The target is a two-component response regulator from Rhodospirillales.

Target sequence: MRILLIEDDKNVVSFVLKGMREAGHNVIHAESAQAGRERAARESFDVIILDRMLPEKEDGLVLLSHLRAQKIETPVLILSGLGEPTNKVAGLRAGGDDYLAKPFAFSELLARVEGLARRGGITRSA

Starting binder: MKWTYKPEKEEDRLEVDLYLDDKKKGELMFVYNKKKGELTAFSKSKDLPDVFEKWKRDKNKLRVDVVDKDGKVLFEFSVDKDMNYSIKAF

Predicted structure:
Amino acid sequence: MRILLIEDDKNVVSFVLKGMREAGHNVIHAESAQAGRERAARESFDVIILDRMLPEKEDGLVLLSHLRAQKIETPVLILSGLGEPTNKVAGLRAGGDDYLAKPFAFSELLARVEGLARRGGITRSA
Amino acid sequence: MKWTYKPEKEEDRLEVDLYLDDKKKGELMFVYNKKKGELTAFSKSKDLPDVFEKWKRDKNKLRVDVVDKDGKVLFEFSVDKDMNYSIKAF
């Protein structure tokens, strides 16, 4: 499947890219909210993985709100560095489809991403 | 059966390979992101379900218990933001 990863931390990016490639998925990386927004507007993805904490203290939930306002309905998995209930609820209310707190196991990330892609694939041709 | 580990420290990350009888079964990666002030970790296992990881955060440390499928703790890693670590084996 085709995955957009919106994340600026090089270690997180490396970890996700390596694991997803080994699982047979294509990952397109955007290092900022603006780059992610531009990619999501120009291309189709099966799932978006969105780090809530982006450069210059940008809140990834603002990006998510913009995507939904533009009618981009691609399933979104929100990554958070802190598993606070308030952050999880806020992410889901902004239009996120699932949430995964750091730290995490790659198997958990993969299962959530593939689960979201199945739901999105049901409503979408190829 | 003997579980062992091999740590490899970098400036902002610590990678730990986990072995059972000299065969790599998984890896841990501890990461400090200076821009975010975030200490976190990730794990990946080749041969689930022989190893579970339990994550605990305490102030300036991130602690992980590596457990077997029966819930027995094999190792406990404790890592700080400078990638200094301590290990208990059980």

All structures and effects here are computed by comparing predicted interfaces, and none is measured.

The first round makes the binder swaps R13L/K36E/F42A. In the starting design, our reference, R13 grazes target N11, K36 forms salt bridges with target E7, D8 and D51, and F42 rests against target V12, F15, K102 and F104. Is the variant predicted to be a worse binder? Yes, it is. L13 gains contact with N11, but E36 puts a negative charge beside D8, and A42 no longer reaches V12 or K102. Both the reversed charge and the smaller hydrophobic contact probably contribute.

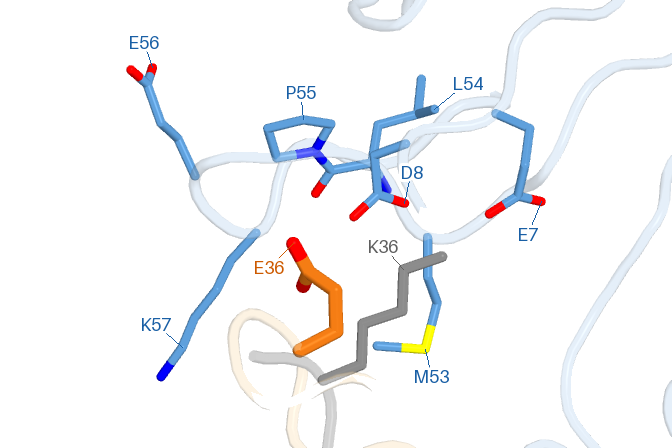
K36E near target E7, D8 and M53, with the old side chain gray, the new one orange and target residues blue. Dashes in these pictures mark polar contacts in a single prediction; the discussion ignores those that don't recur across predictions.

What is the predicted net effect of L20A/K44R/W55F? Binder L20 has no lasting target contact, K44 pairs with target E22 and touches F106, and W55 lies against target P103. There is essentially none, so the reference stays. R44 keeps the salt bridge and adds contact with F15 and K18, while F55 reaches P103 and F104. Preserving charge and aromatic character seems to preserve the fit.

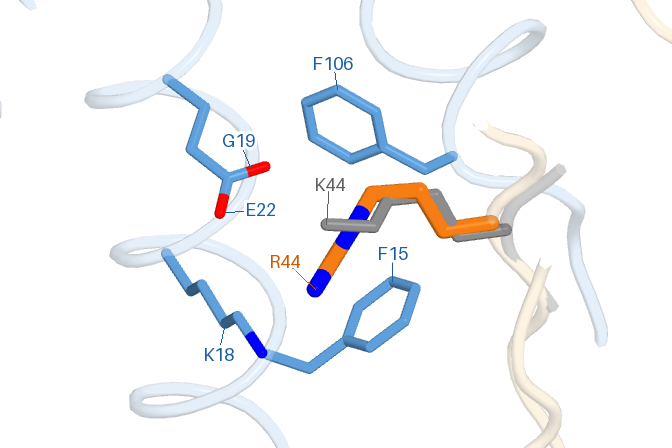
K44R beside target F15, K18, E22 and F106.

Should E38D/A41E/K44L bind worse than the reference? Binder E38 and K44 form salt bridges with target K102 and E22 respectively, and A41 hydrogen-bonds to target F104, backbone to backbone. Yes, far worse in the prediction. D38 and E41 keep those interactions, but L44 cannot pair with E22, and binder S43 loses its backbone bond to F104. The missing charge and disturbed strand pairing are plausible causes.

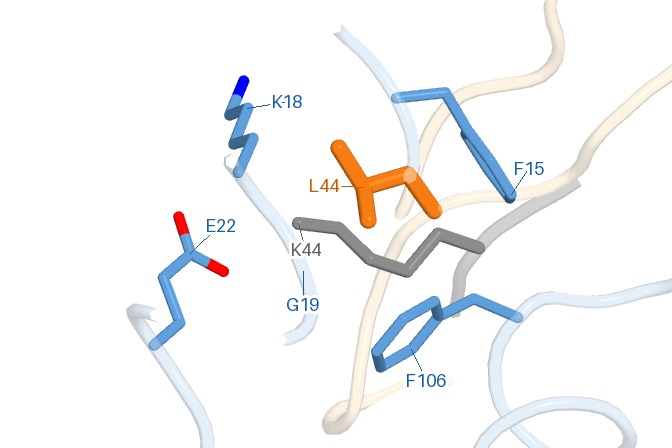
K44L beside target F15, K18, E22 and F106.

Would you expect D12E/F42L/L48N to destabilise the complex? Binder D12 skims target K10 and N11, F42 covers the hydrophobic patch around target F15, and L48 makes no regular contact. No, stability likely stays the same. E12 and N48 stay clear of the target, and L42 still meets V12, F15 and F104, suggesting that leucine covers enough of the patch.

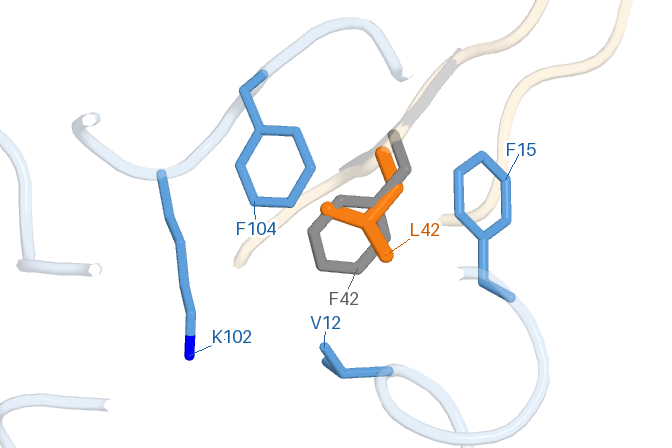
F42L among target V12, F15, K102 and F104.

Binder N33 hydrogen-bonds to target D9, F42 sits on the hydrophobic patch, and R57 brushes target K102 and P103. Does N33Q/F42E/R57M make a worse binder? Yes, it is predicted to be much worse, and its position on the target is too uncertain to read contacts from. Burying glutamate among hydrophobic side chains would be costly, making F42E a natural suspect.

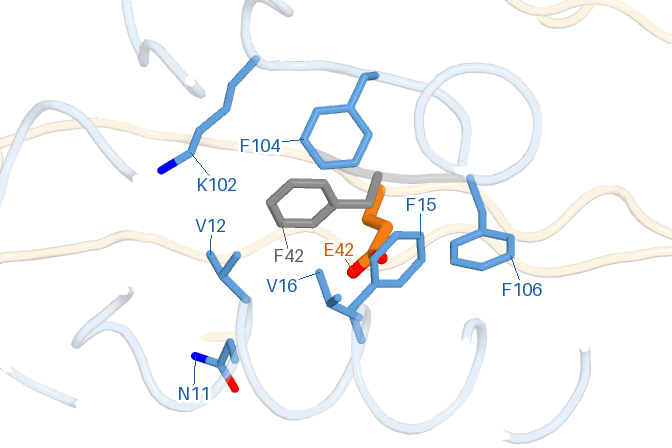
F42E, overlaid on the earlier design's pose, near target V12, F15 and F104.

How does binding change overall with N33D/K35W/S43N? Binder N33 bonds to target D9, K35 has no stable contact, and the backbone of S43 pairs with target F104 and F106. The prediction is a large loss, with no reliable placement of the binder. D33 might repel D9, or N43 might disturb the strand pairing, but neither can be confirmed.

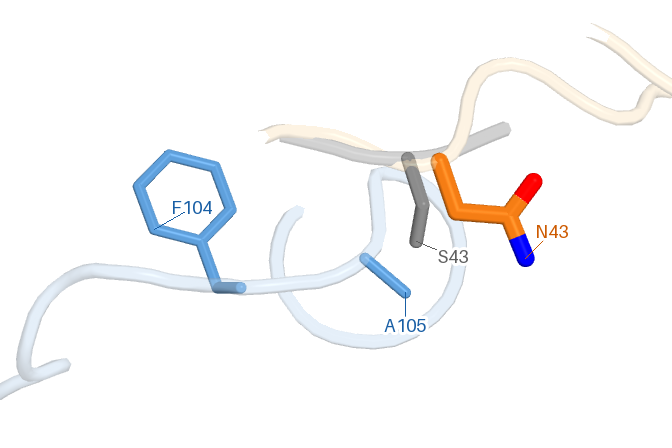
S43N next to target F104 and A105.

Should N33E/E38S/K44R fall behind the reference, in which binder N33, E38 and K44 engage target D9, K102 and E22 respectively? No, it should bind about the same. S38 gives up the salt bridge to K102, but E33 forms one instead, despite lying near the acidic E7, D9 and D51. R44 again pairs with E22. Apparently K102 can take its acidic partner from another position.

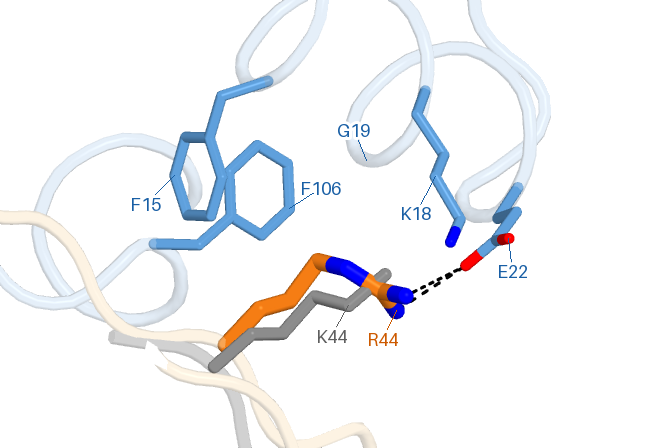
K44R with target F15, K18, G19, E22 and F106.

Binder R13 only skims target N11, E38 pairs with target K102, and L48 is out of steady contact. Is R13K/E38D/L48N likely to loosen the complex? No, predicted stability holds level. K13 settles against N11, and the shorter D38 still reaches K102. This suggests that the heavy loss with E38D/A41E/K44L came from the other two swaps.

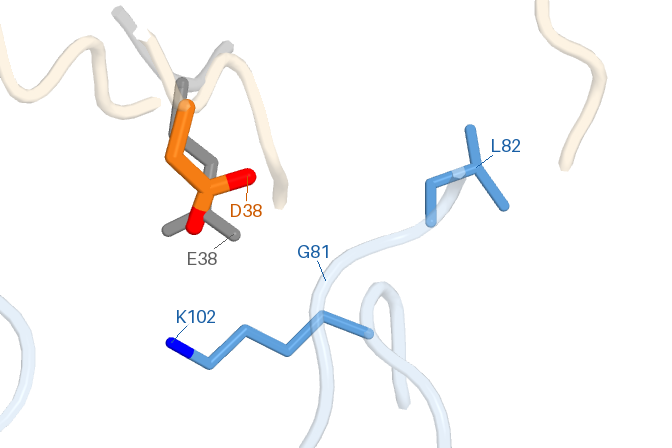
E38D near target G81, L82 and K102.

Is the binder worse after D12A/F42Y/S43L? Binder D12 sits at the fringe near target N11, F42 lies on the hydrophobic patch, and S43 pairs with the target backbone at F104 and F106. Yes, it is predicted to be far worse, with no trustworthy binding arrangement. Tyrosine's hydroxyl may suit the patch poorly, or leucine may disturb the paired strand.

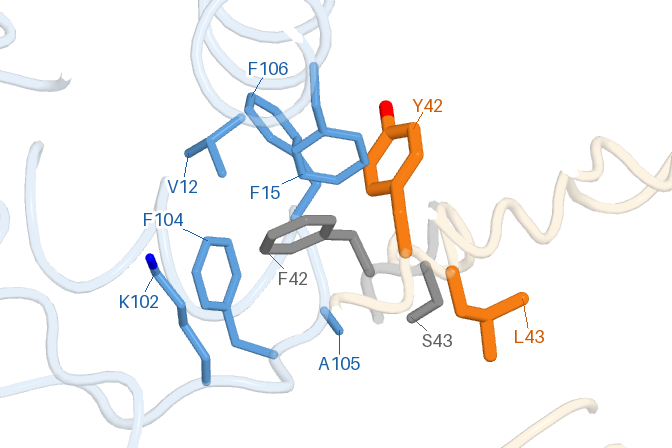
F42Y and S43L, overlaid on the earlier design's pose, near target V12, F15, F104 and A105.

What is the net result of V31T/N33Y/K36Y, given that binder V31 touches target N11, N33 bonds to D9, and K36 faces the target's acidic cluster? Predicted binding falls. T31 gains a hydrogen bond to N11 and Y36 one to the L54 backbone, but Y33 loses the bond to D9 and Y36 makes no salt bridges. As with K36E, removing the positive charge probably hurts.

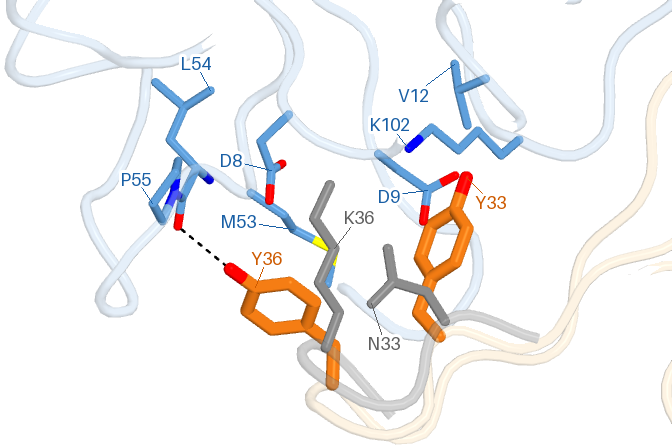
K36Y and N33Y near target D8, D9, V12, M53 and L54.

Binder E10 and E11 lie in a loop and I87 in the last strand, none in regular contact with the target. Should E10Y/E11K/I87V bind worse than the reference? No, it should bind better, and it becomes the new reference. The new side chains make no lasting target contacts either, so contacts do not explain the gain. An effect on the binder's shape or overall charge is possible.

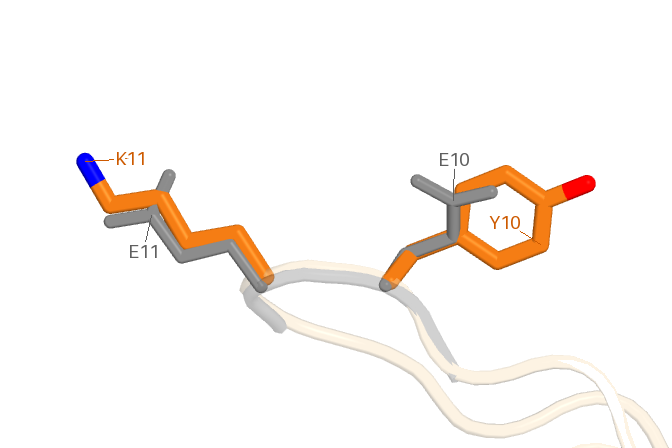
E10Y and E11K, with no target residue close enough to be drawn.

Would you expect R13H/E38K/L62I to destabilise this complex? Binder R13 now rests on target N11, E38 pairs with K102, and L62 grazes P103. Yes, it is likely much less stable. H13 and I62 keep similar contacts, whereas K38 only brushes target M53, G81 and L82. The likeliest cause is that K102 loses its acidic partner and gets a positive neighbour instead.

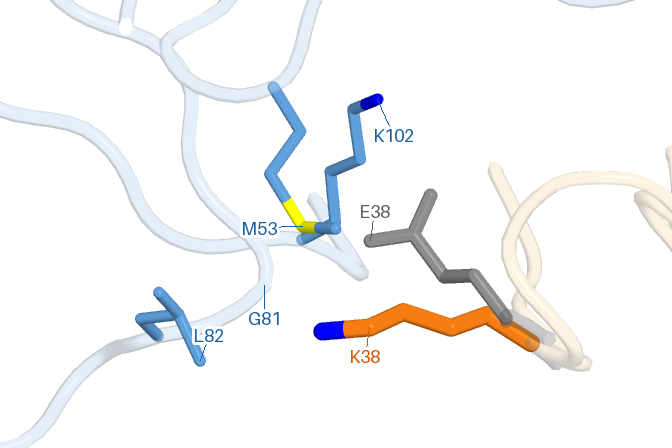
E38K near target M53, G81, L82 and K102.

Binder N33 bonds to target D9, T40 leans on target K102, and E53 has no persistent contact. Does N33Y/T40E/E53I give a poorer binder? Yes, a far poorer one is predicted, and its placement is uncertain. Y33 was accommodated in an earlier, weakened complex, so crowding by E40 beside K102 may contribute, though this is only a guess.

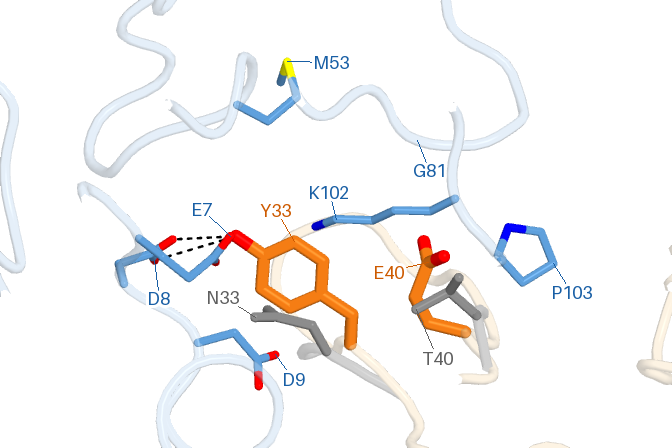
N33Y and T40E near target D8, D9, K102 and P103.

What does V31N/E38D/L62I do to binding on balance? Binder V31 touches target N11, E38 pairs with K102, and L62 skims P103. No net effect is predicted, and the reference stands. N31 hydrogen-bonds to D9 and N11 and D38 keeps the salt bridge, while binder M29 loses contact with target F15, so gains and losses may cancel. With L62I tolerated here, the case against E38K grows.

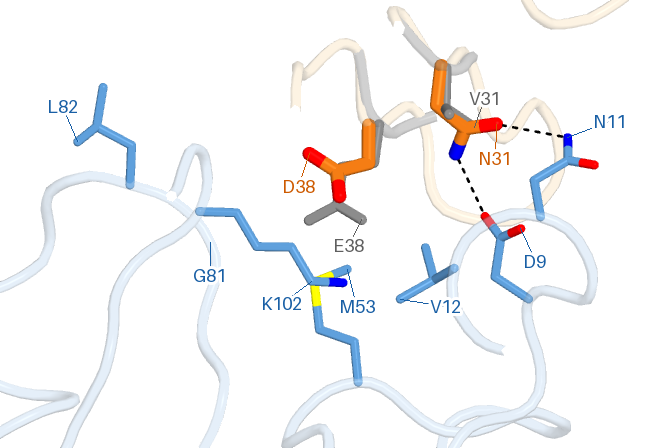
E38D and V31N near target D9, N11 and K102.

Should M29S/V31L/S43A bind less well? Binder M29 covers target N11 and F15, V31 also meets N11, and S43 pairs with the target backbone. Yes, it should bind worse than the reference. L31 still touches N11, and A43 keeps the backbone bonds and adds contact with A105, but S29 no longer holds against the target. Losing methionine's reach over the target helix may account for the drop.

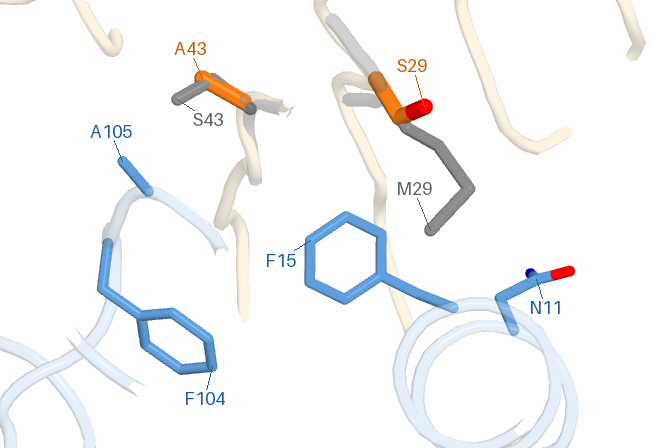
S43A and M29S near target N11, F15, F104 and A105.

Is N33V/S43D/E53K likely to unsettle the complex? Binder N33 bonds to target D9, S43 to the backbone of F104 and F106, and E53 has no steady partner. Yes, the complex is likely destabilised. V33 touches D9 without a hydrogen bond. D43 keeps its backbone bonds, but binder A41 loses its bond to F104 and K44 its salt bridge to E22, hinting that the strand sits less well.

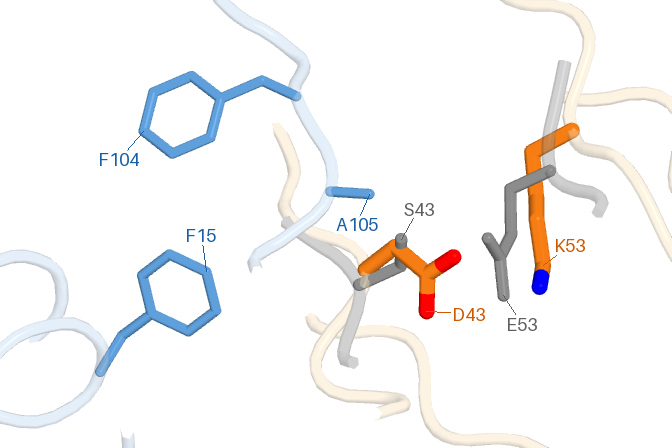
S43D and E53K, with target F15, F104 and A105.

Is the binder worse after T40G/F42M/W55F? Binder T40 touches target K102, F42 spans the hydrophobic patch, and W55 lies over target P103 and F104. Yes, predicted binding is weaker. M42 still meets V12, F15 and F104, but both it and G40 lose K102, and F55 touches only P103. Since L42 and F55 were tolerated before, suspicion falls on glycine, which can loosen a strand, though methionine may contribute.

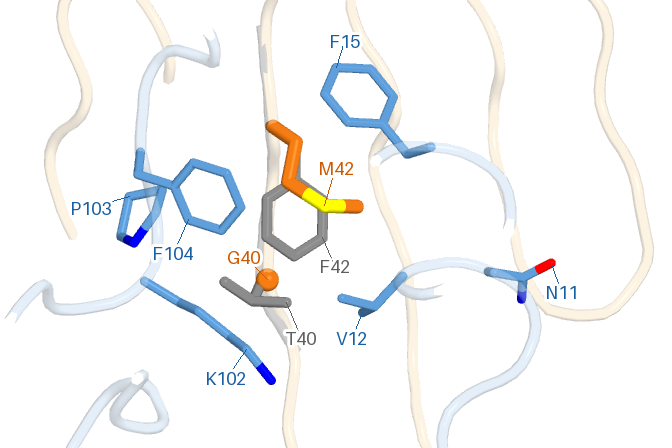
F42M and T40G near target V12, F15, K102 and F104.

What is the net effect of V51W/W55F/L62V? Binder V51 has no consistent target contact, W55 covers target P103 and F104, and L62 grazes P103. A gain in binding is predicted, and this variant becomes the reference. F55 keeps both contacts, while W51 and V62 have no steady hold on the target. The contacts leave the gain unexplained, although the binder's own packing may have changed.

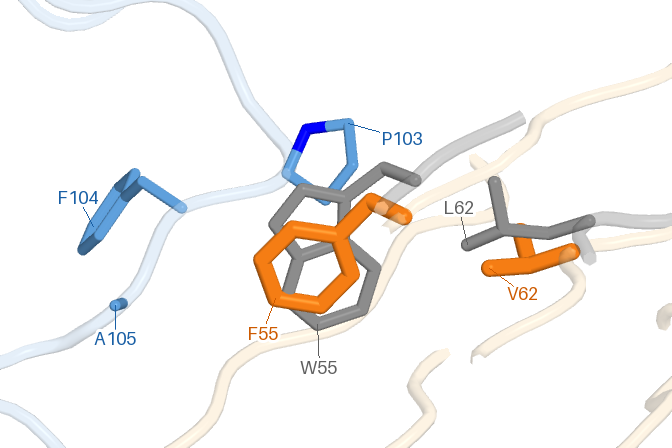
W55F and L62V near target P103, F104 and A105.

That design is the best overall, carrying E10Y/E11K/I87V and V51W/W55F/L62V. It has a confidently modelled interface and is predicted to bind better than the start.

Final binder: MKWTYKPEKYKDRLEVDLYLDDKKKGELMFVYNKKKGELTAFSKSKDLPDWFEKFKRDKNKVRVDVVDKDGKVLFEFSVDKDMNYSVKAF

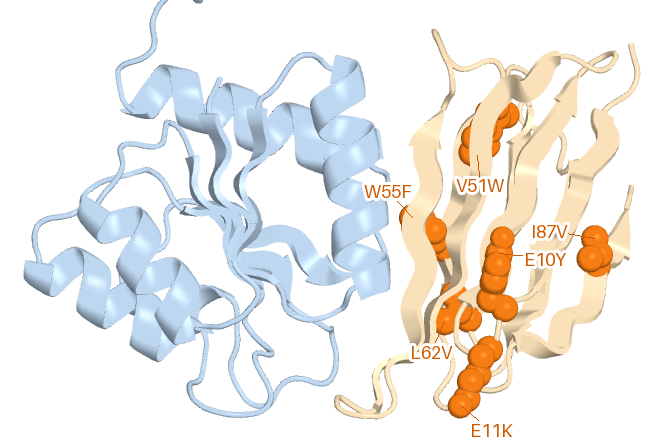
The whole final complex, with the target pale blue, the binder pale orange and side chains that differ from the start as orange spheres.

For this target, the predictions favor a binder strand whose backbone, at positions 41 and 43, pairs with target F104 and F106. Between them, position 42 should offer phenylalanine or leucine to target V12, F15 and F104. Methionine at binder 29 covers the neighbouring helix, and an aromatic ring at 55 covers target P103 and F104.

Around that core, they favor complementary charges: lysine at binder 36 for target E7, D8 and D51, glutamate or aspartate at 38 for K102, and lysine or arginine at 44 for E22. Asparagine at binder 33 supplies a hydrogen bond to D9, though glutamate there can serve K102 when 38 is neutral.

Because swaps came in groups, the warnings are inferences. Avoid reversing the charges at binder 36 and 38, removing the charge at 36 or 44, shrinking 29, or putting a tiny or polar side chain at 42. Keep A41, T40 and S43, since every variant altering them was predicted to bind worse. Both predicted gains came from conserving the main interface while changing residues largely outside it.